Student: The target is a Nudix hydrolase domain-containing protein: MVYRRTDRGLEVFLVHPGGPFWAKQDDGAWSIPKGEFDASEDPLTAARREFTEETGFAVDGDFIPLAPIKQPSGKVVYTWIVGGDYDAALVRSNTFMLKGREYPEIDRAAWFDLAQARRKILRGQLGFLDDLEHLTRESAADRGDSGAPDSNTEPSAGGR

The starting minibinder is: MSFEFEFQGKTYRARLIPSDDPDINRFLILNEDGTPVVVVEIDAEDNSMSKQTEAFRAALRALQ

In silico complex, binder last:
Amino acid sequence: MVYRRTDRGLEVFLVHPGGPFWAKQDDGAWSIPKGEFDASEDPLTAARREFTEETGFAVDGDFIPLAPIKQPSGKVVYTWIVGGDYDAALVRSNTFMLKGREYPEIDRAAWFDLAQARRKILRGQLGFLDDLEHLTRESAADRGDSGAPDSNTEPSAGGR
Amino acid sequence: MSFEFEFQGKTYRARLIPSDDPDINRFLILNEDGTPVVVVEIDAEDNSMSKQTEAFRAALRALQ
Repeated sequence: MVYRRTDRGLEVFLVHPGGPFWAKQDDGAWSIPKGEFDASEDPLTAARREFTEETGFAVDGDFIPLAPIKQPSGKVVYTWIVGGDYDAALVRSNTFMLKGREYPEIDRAAWFDLAQARRKILRGQLGFLDDLEHLTRESAADRGDSGAPDSNTEPSAGGR
Repeated sequence: MSFEFEFQGKTYRARLIPSDDPDINRFLILNEDGTPVVVVEIDAEDNSMSKQTEAFRAALRALQ
């Protein structure tokens, strides 16, 4: 899950599924960009590859894992948060060919503030938004509260 | 909404049907002539065309 900070607050990058089943649905239809990987691949490496395949964007930075979500089928969704900033109009989805027609896997992308994102996102992914808000609020609080060690604590902490 | 796909050289149709669980999407698979074949349940999270078509084909394969 890619997020950014703006003058007006935190925004998340979501995608909308292509194809005929969801073409007229908006609220509750958006998701984080995700894909599948096999057990032999490093999960983060797979998630970064799938993000690029779905969006055309590369993602890099400080990845923080979120609590996984279990689907009704018993499958488990693993994701990370990472900072990024893309022009959503430049998204370039991979396509699915069917009966001589190309269908994009995603048909649009956008940045949403957290309130908008809660209305747009798949119900099963709401927990990811809660975790993002919690982690970014703690980080903001830490900027104001030094708790900072004195001039040489990182090696001392590591020595304990 | 109705959607055509192929499996083993034969055309089928998939129709989204009502579900009591908002985290599960339900699809009725039909022969080309409209005869019902099987109901497929898919996690709402698996909402991409490729994932859905893969699930439809897997369900048809399991009937063989």

Tutor: Every structure and binding outcome here is predicted from a modeled complex, not measured.

Student: What does E4I do to the binder?

Tutor: Predicted affinity holds steady, so the starting design remains the incumbent. E4, on the first strand, forms a salt bridge with target K99. Isoleucine loses that pairing, while binder E6 comes to rest against the lysine, perhaps compensating.

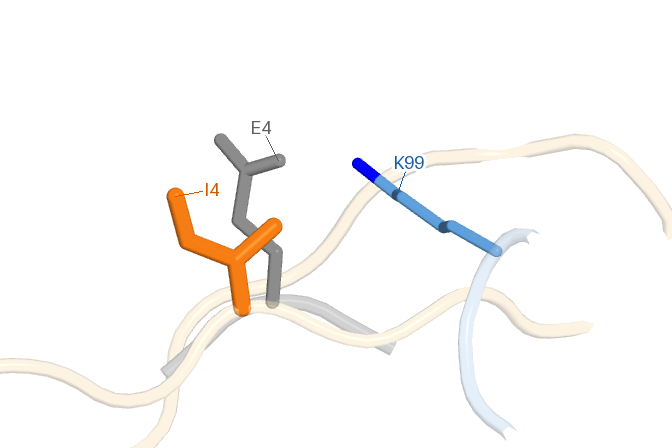
E4I near target K99, with the old side chain gray, the new one orange and target residues blue. Throughout, dashed lines are the polar contacts of just the one model drawn; the text goes by what most predictions agree on, which may be fewer bonds.

Student: What about T53S+F56R?

Tutor: That variant scores far below the incumbent. Both positions are in the helix, where T53 has no lasting target contact and F56 lies against target F21. No reliable complex emerges. Replacing an aromatic ring with a charge beside F21 may be costly, but the swaps aren't separated.

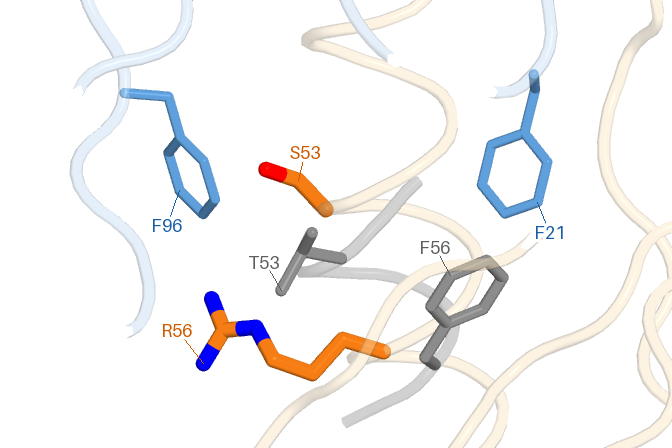
T53S+F56R laid onto the earlier design's pose, with target F21 and F96.

Student: And S50R+Q52F, also in the helix?

Tutor: Predicted affinity falls sharply. Binder S50 touches target F96 and hydrogen-bonds to target E105, while Q52 grazes target F21 and W22. The variant can't be placed with confidence, so crowding by arginine in the serine's space is only a guess.

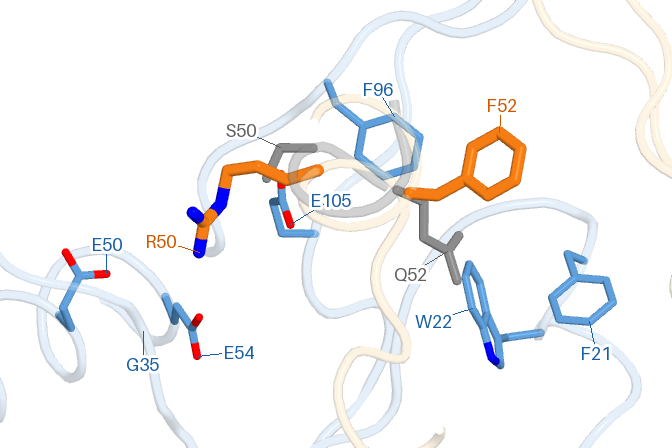
S50R+Q52F with target F21, W22, F96 and E105.

Student: How does F5T fare?

Tutor: It ties with the incumbent. Either side chain at this first-strand position only brushes target L98, so the ring seems to add little.

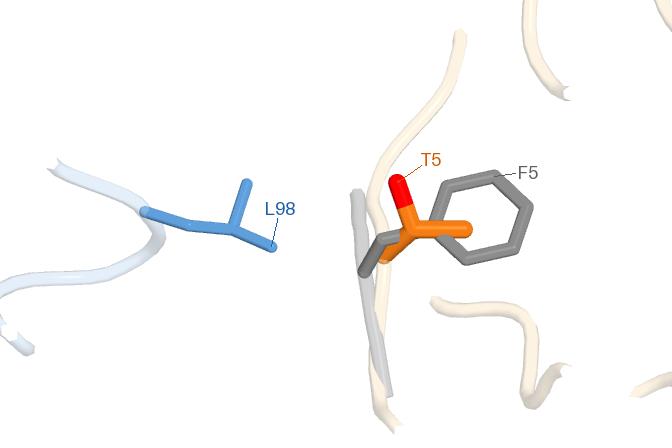
F5T beside target L98.

Student: What happens with F27I+M49N?

Tutor: It is a far poorer predicted binder. F27, on the third strand, meets target F21, and M49, in the helix, lies across target G19, P20, F96 and Y103. Both swaps plausibly remove nonpolar contact, though there is no trustworthy structure to show it.

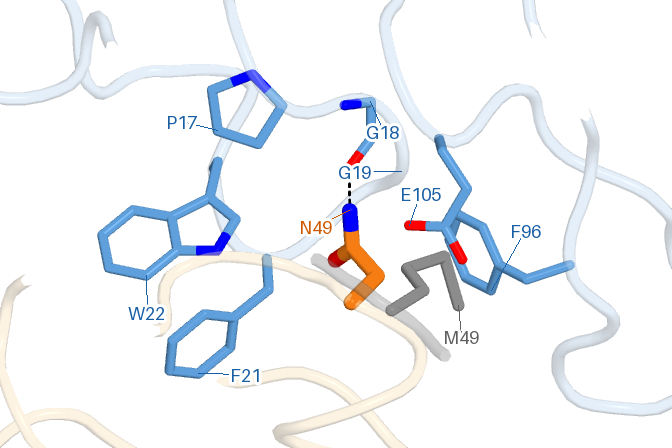
M49N with target G19, F21, W22 and F96.

Student: And M49T+T53V?

Tutor: Predicted affinity is about unchanged, and the incumbent stays. Binder T49 keeps contact with target F96 and hydrogen-bonds to the backbone of target G18, which may offset its shorter reach. V53 only skims target L98. Methionine is therefore replaceable, at least in this pairing.

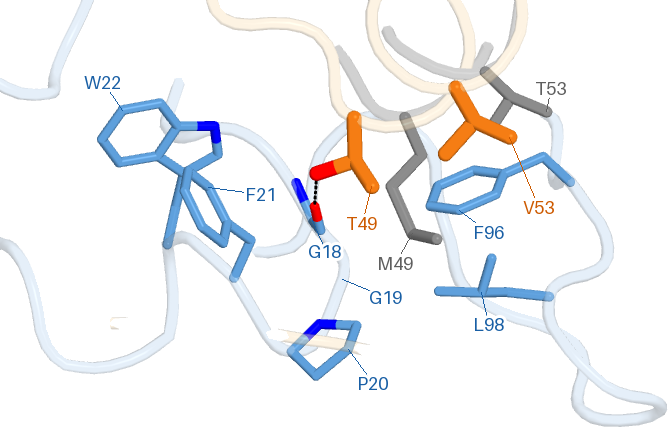
M49T+T53V with target G18, F96 and L98.

Student: What does E4Y+K51E do?

Tutor: It scores level with the incumbent. Y4 gives up the salt bridge to target K99. In the helix, K51 pairs with target E36 but sits near target K75; E51 pairs with target K34 but sits near E36. Either charge meets both attraction and repulsion, which may explain the tie.

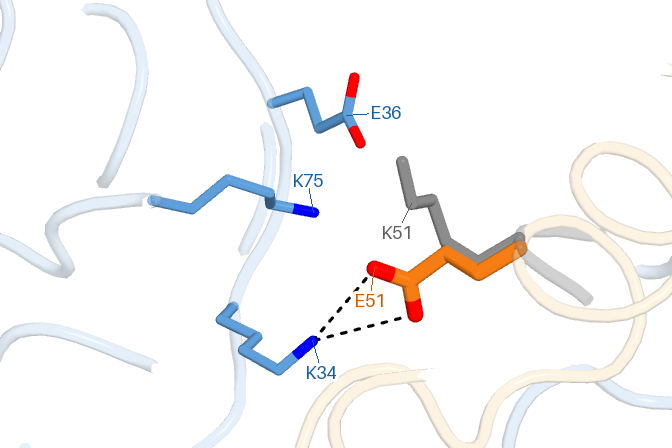
K51E among target K34, E36 and K75.

Student: How about E45Q+N47I, in the loop before the helix?

Tutor: It outperforms in silico and becomes the incumbent. Q45 loses glutamate's salt bridge to target K34, but still hydrogen-bonds to target Q125 and now touches G124. I47 preserves the contacts with target P17 and W22, including its backbone hydrogen bond to W22, and also reaches target L122. These nonpolar neighbors plausibly suit isoleucine, though neither swap can take sole credit.

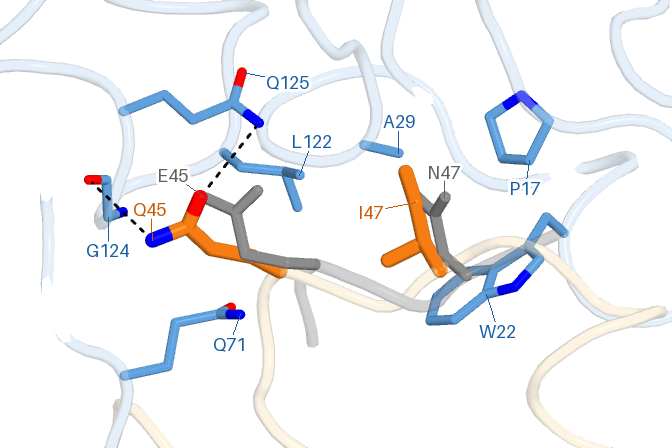
E45Q+N47I with target P17, W22, L122, G124 and Q125.

Student: What does adding M1R+T53V do?

Tutor: Predicted affinity rises, and both swaps carry forward. At the binder's N-terminus, M1 touches target F21 and Q25, while R1 retains just F21. Position 53 grazes target L98 before and after. The contacts don't explain this gain.

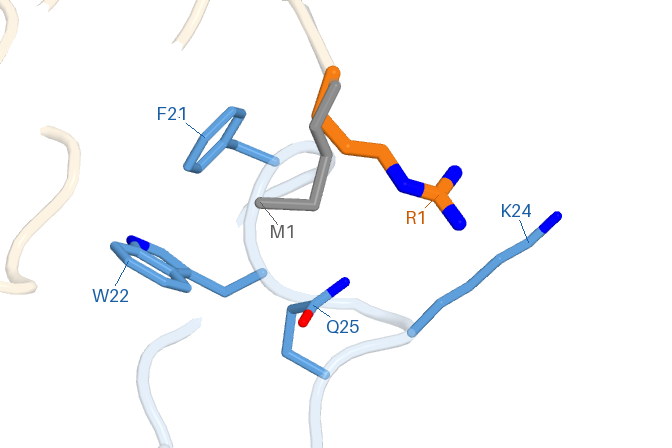
M1R near target F21 and Q25.

Student: And I47E+S48I?

Tutor: That variant underperforms in silico. E47 keeps the loop's contacts there and adds a hydrogen bond to target S31 and a salt bridge to target K34, but binder D46 loses its own bridge to K34. I48 cannot make serine's hydrogen bond to target E105. That loss, or the cost of burying a charge at 47, may outweigh the additions.

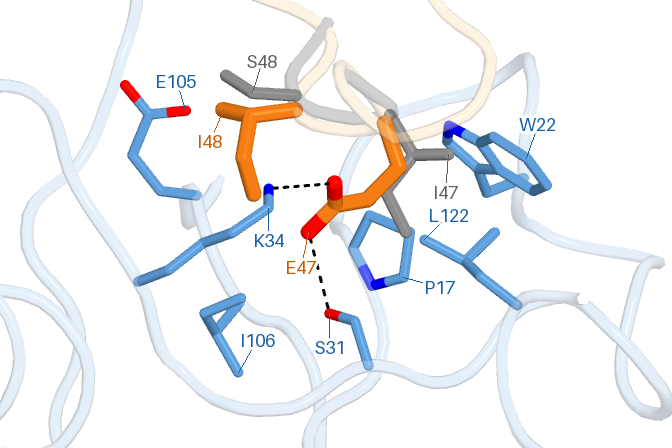
I47E+S48I with target W22, S31, K34 and E105.

Student: What comes of E6I+M49I?

Tutor: It is computed to be strongly unfavorable. First-strand position 6 touches target K99 either way. M49 spans target G19, P20, F21, W22 and F96, whereas I49 meets only F21, and binder I47 loses its backbone bond to W22. Position 49 is the likelier cause: isoleucine lacks both methionine's reach and threonine's hydroxyl.

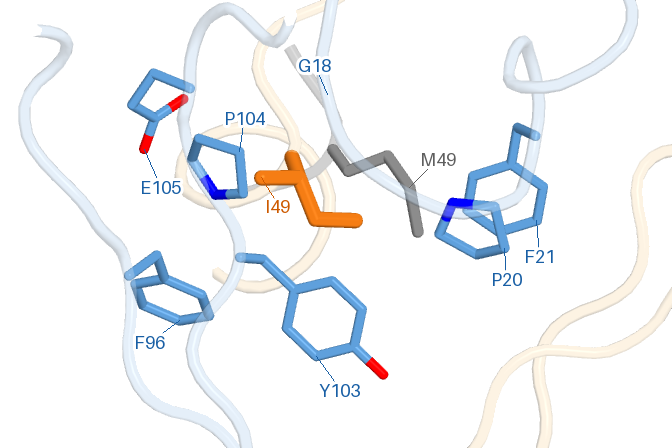
M49I with target P20, F21 and F96.

Student: How does F3E+L16F compare?

Tutor: It scores below the incumbent. F3 and L16, on the first and second strands, both rest against target F21. E3 brings a charge against target P20 and F21, while F16 contacts target W22 instead. Either could spoil the nonpolar cover around F21.

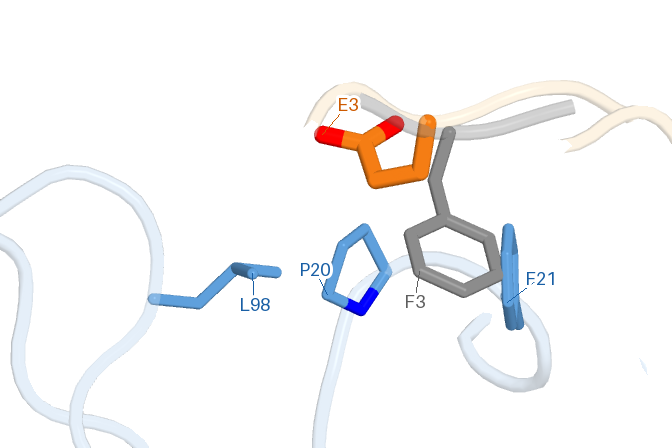
F3E with target P20, F21 and L98.

Student: And L16M+P22L?

Tutor: It is computed to be neutral and isn't kept. M16 still meets target F21, and loop residue L22 lies against target R123 as proline does. These nonpolar replacements appear to do the same jobs.

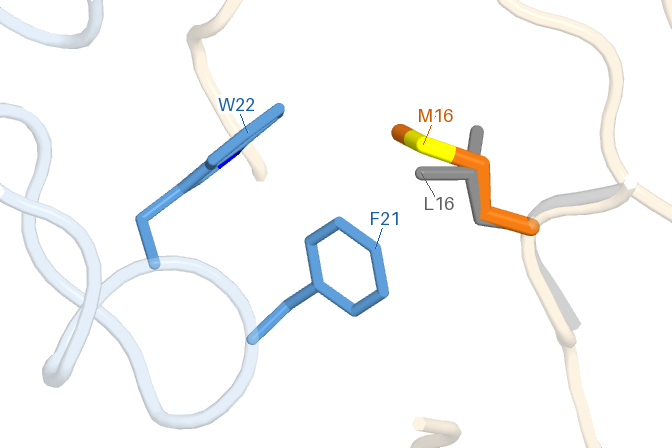
L16M beside target F21 and W22.

Student: What about N25Y+D43E?

Tutor: Predicted affinity falls steeply. N25, on the third strand, has only glancing contact with target W22. D43, on the fourth, touches target Q71 and hydrogen-bonds to the backbone and side chain of target S73. The longer glutamate might misalign those bonds, or tyrosine might crowd W22, but the variant's placement is too uncertain to tell.

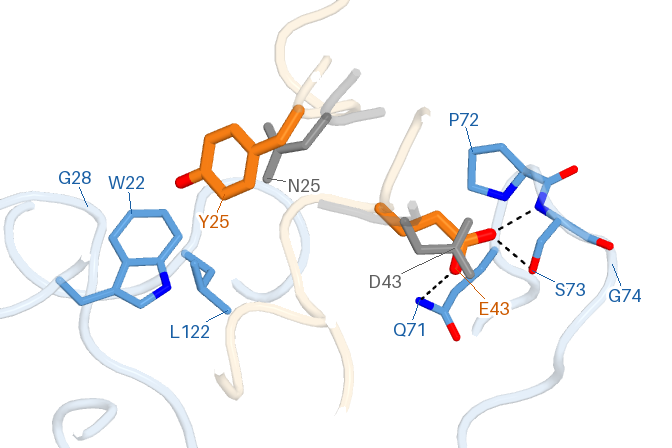
N25Y+D43E with target W22, Q71 and S73.

Student: What does Q52M do?

Tutor: It gives a better predicted binder, the new incumbent. Glutamine at this helix position scarcely reaches target W22, while methionine settles against target F21. This swap stands alone, so it earns the credit, probably because a flexible nonpolar chain fits well against the ring.

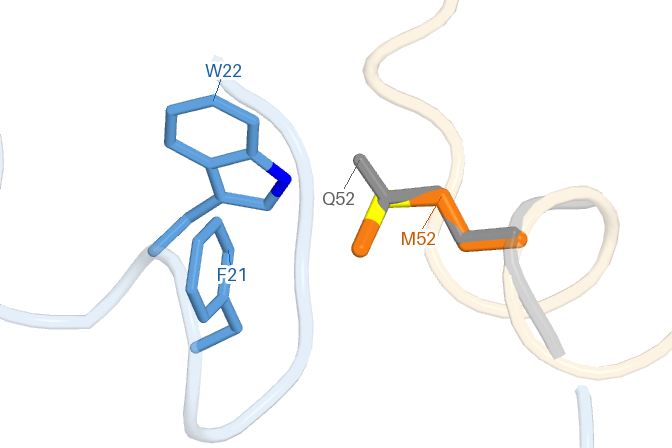
Q52M beside target F21 and W22.

Student: And K10R+A55K?

Tutor: Predicted affinity hardly moves, so neither is kept. Second-strand position 10 has no persistent target contact with either residue. In the helix, A55 has none either, and K55 approaches the like-charged target K75 without evident cost.

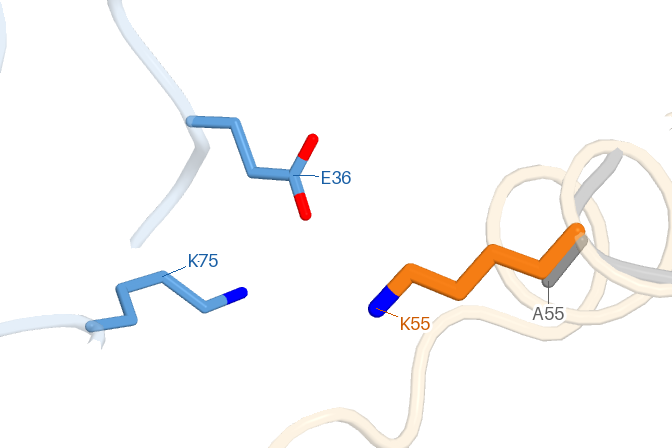
A55K near target E36 and K75.

Student: How does T11D fare?

Tutor: It scores alongside the incumbent, which stays. On the second strand, T11 brushes target K99, and D11 forms a salt bridge with it. The pairing may only repay the cost of displacing water from the charges.

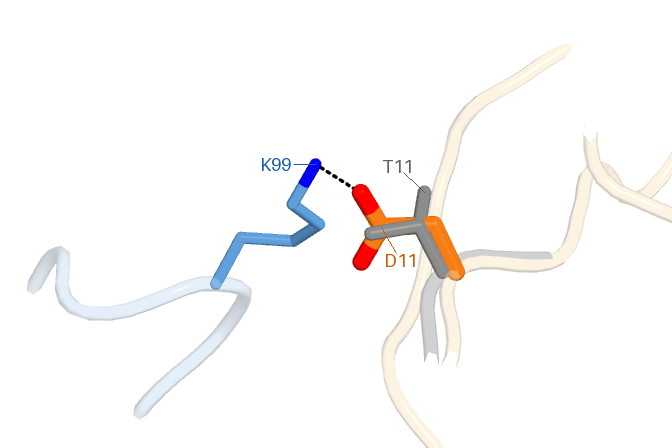
T11D beside target K99.

Student: What about A44V+S50P?

Tutor: It underperforms in silico by a wide margin. Loop position 44 skims target L122 either way. P50 still touches target F96 but has no hydroxyl for target E105. Binder S48 also loses its hydrogen bond to E105, and Q45 its bond to target Q125, suggesting that proline disturbs the adjoining loop.

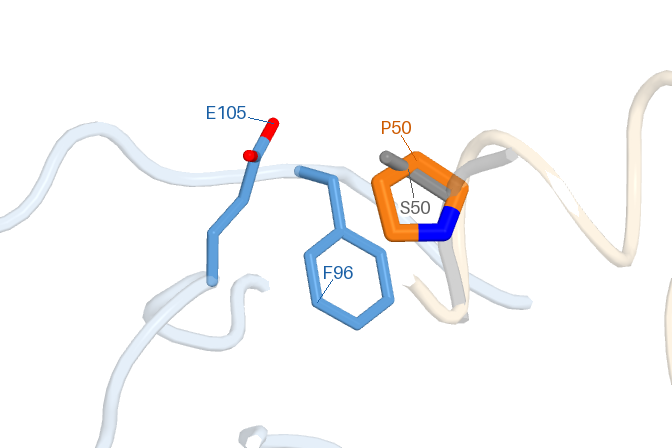
S50P with target F96 and E105.

Student: And T11D+A55K together?

Tutor: The pair is computed to be neutral. Binder D11 again bridges to target K99, and K55 again lies near target K75, with no net benefit.

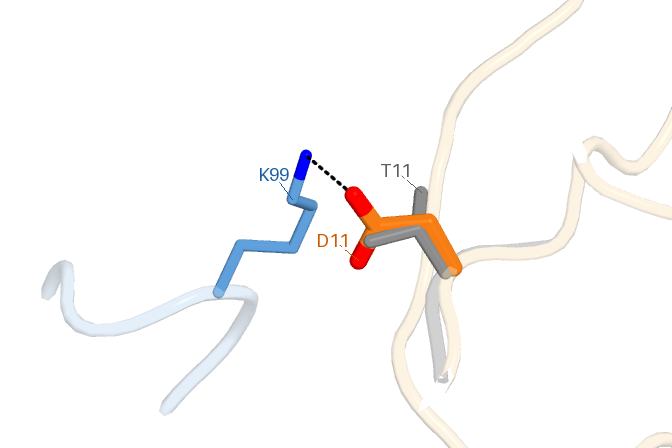
T11D with target K99.

Student: Which design comes out best overall?

Tutor: The one carrying M1R+E45Q+N47I+Q52M+T53V, a far better predicted binder than the start, with a confidently modeled interface: RSFEFEFQGKTYRARLIPSDDPDINRFLILNEDGTPVVVVEIDAQDISMSKMVEAFRAALRALQ

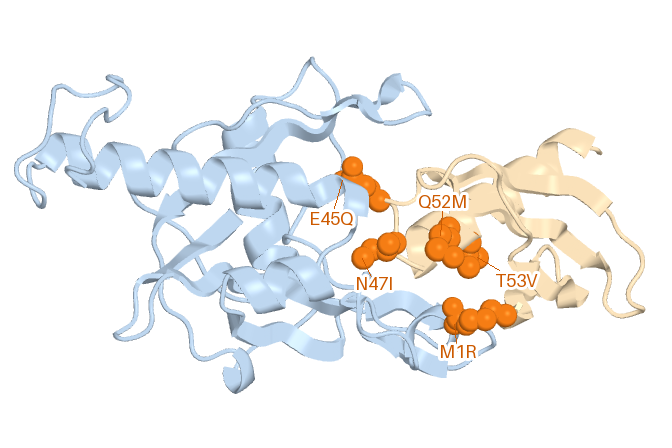
The final complex, with the target pale blue, the binder pale orange and side chains that differ from the start as orange spheres.

Student: So what does this target want from a binder?

Tutor: The predictions favor nonpolar cover around target F21 and W22. Binder F3, F27, M52 and leucine or methionine at 16 surround F21, with R1 also bonding to its backbone in the final model. I47 meets target P17, W22 and L122, and M49 stretches across to target F96.

They also favor keeping short polar side chains in place: binder D43 at target S73, and S48 and S50 at target E105. Nearby, Q45 bonds to target Q125, and D46 pairs with target K34 and K75. Extra salt bridges to target K99 bring no predicted gain.

The cautions come from paired swaps, so individual blame is uncertain. The predictions disfavor charges at binder positions 3, 47 and 56, asparagine or isoleucine at 49, and longer, bulkier or rigid replacements for the hydrogen-bonding residues at 43, 48 and 50.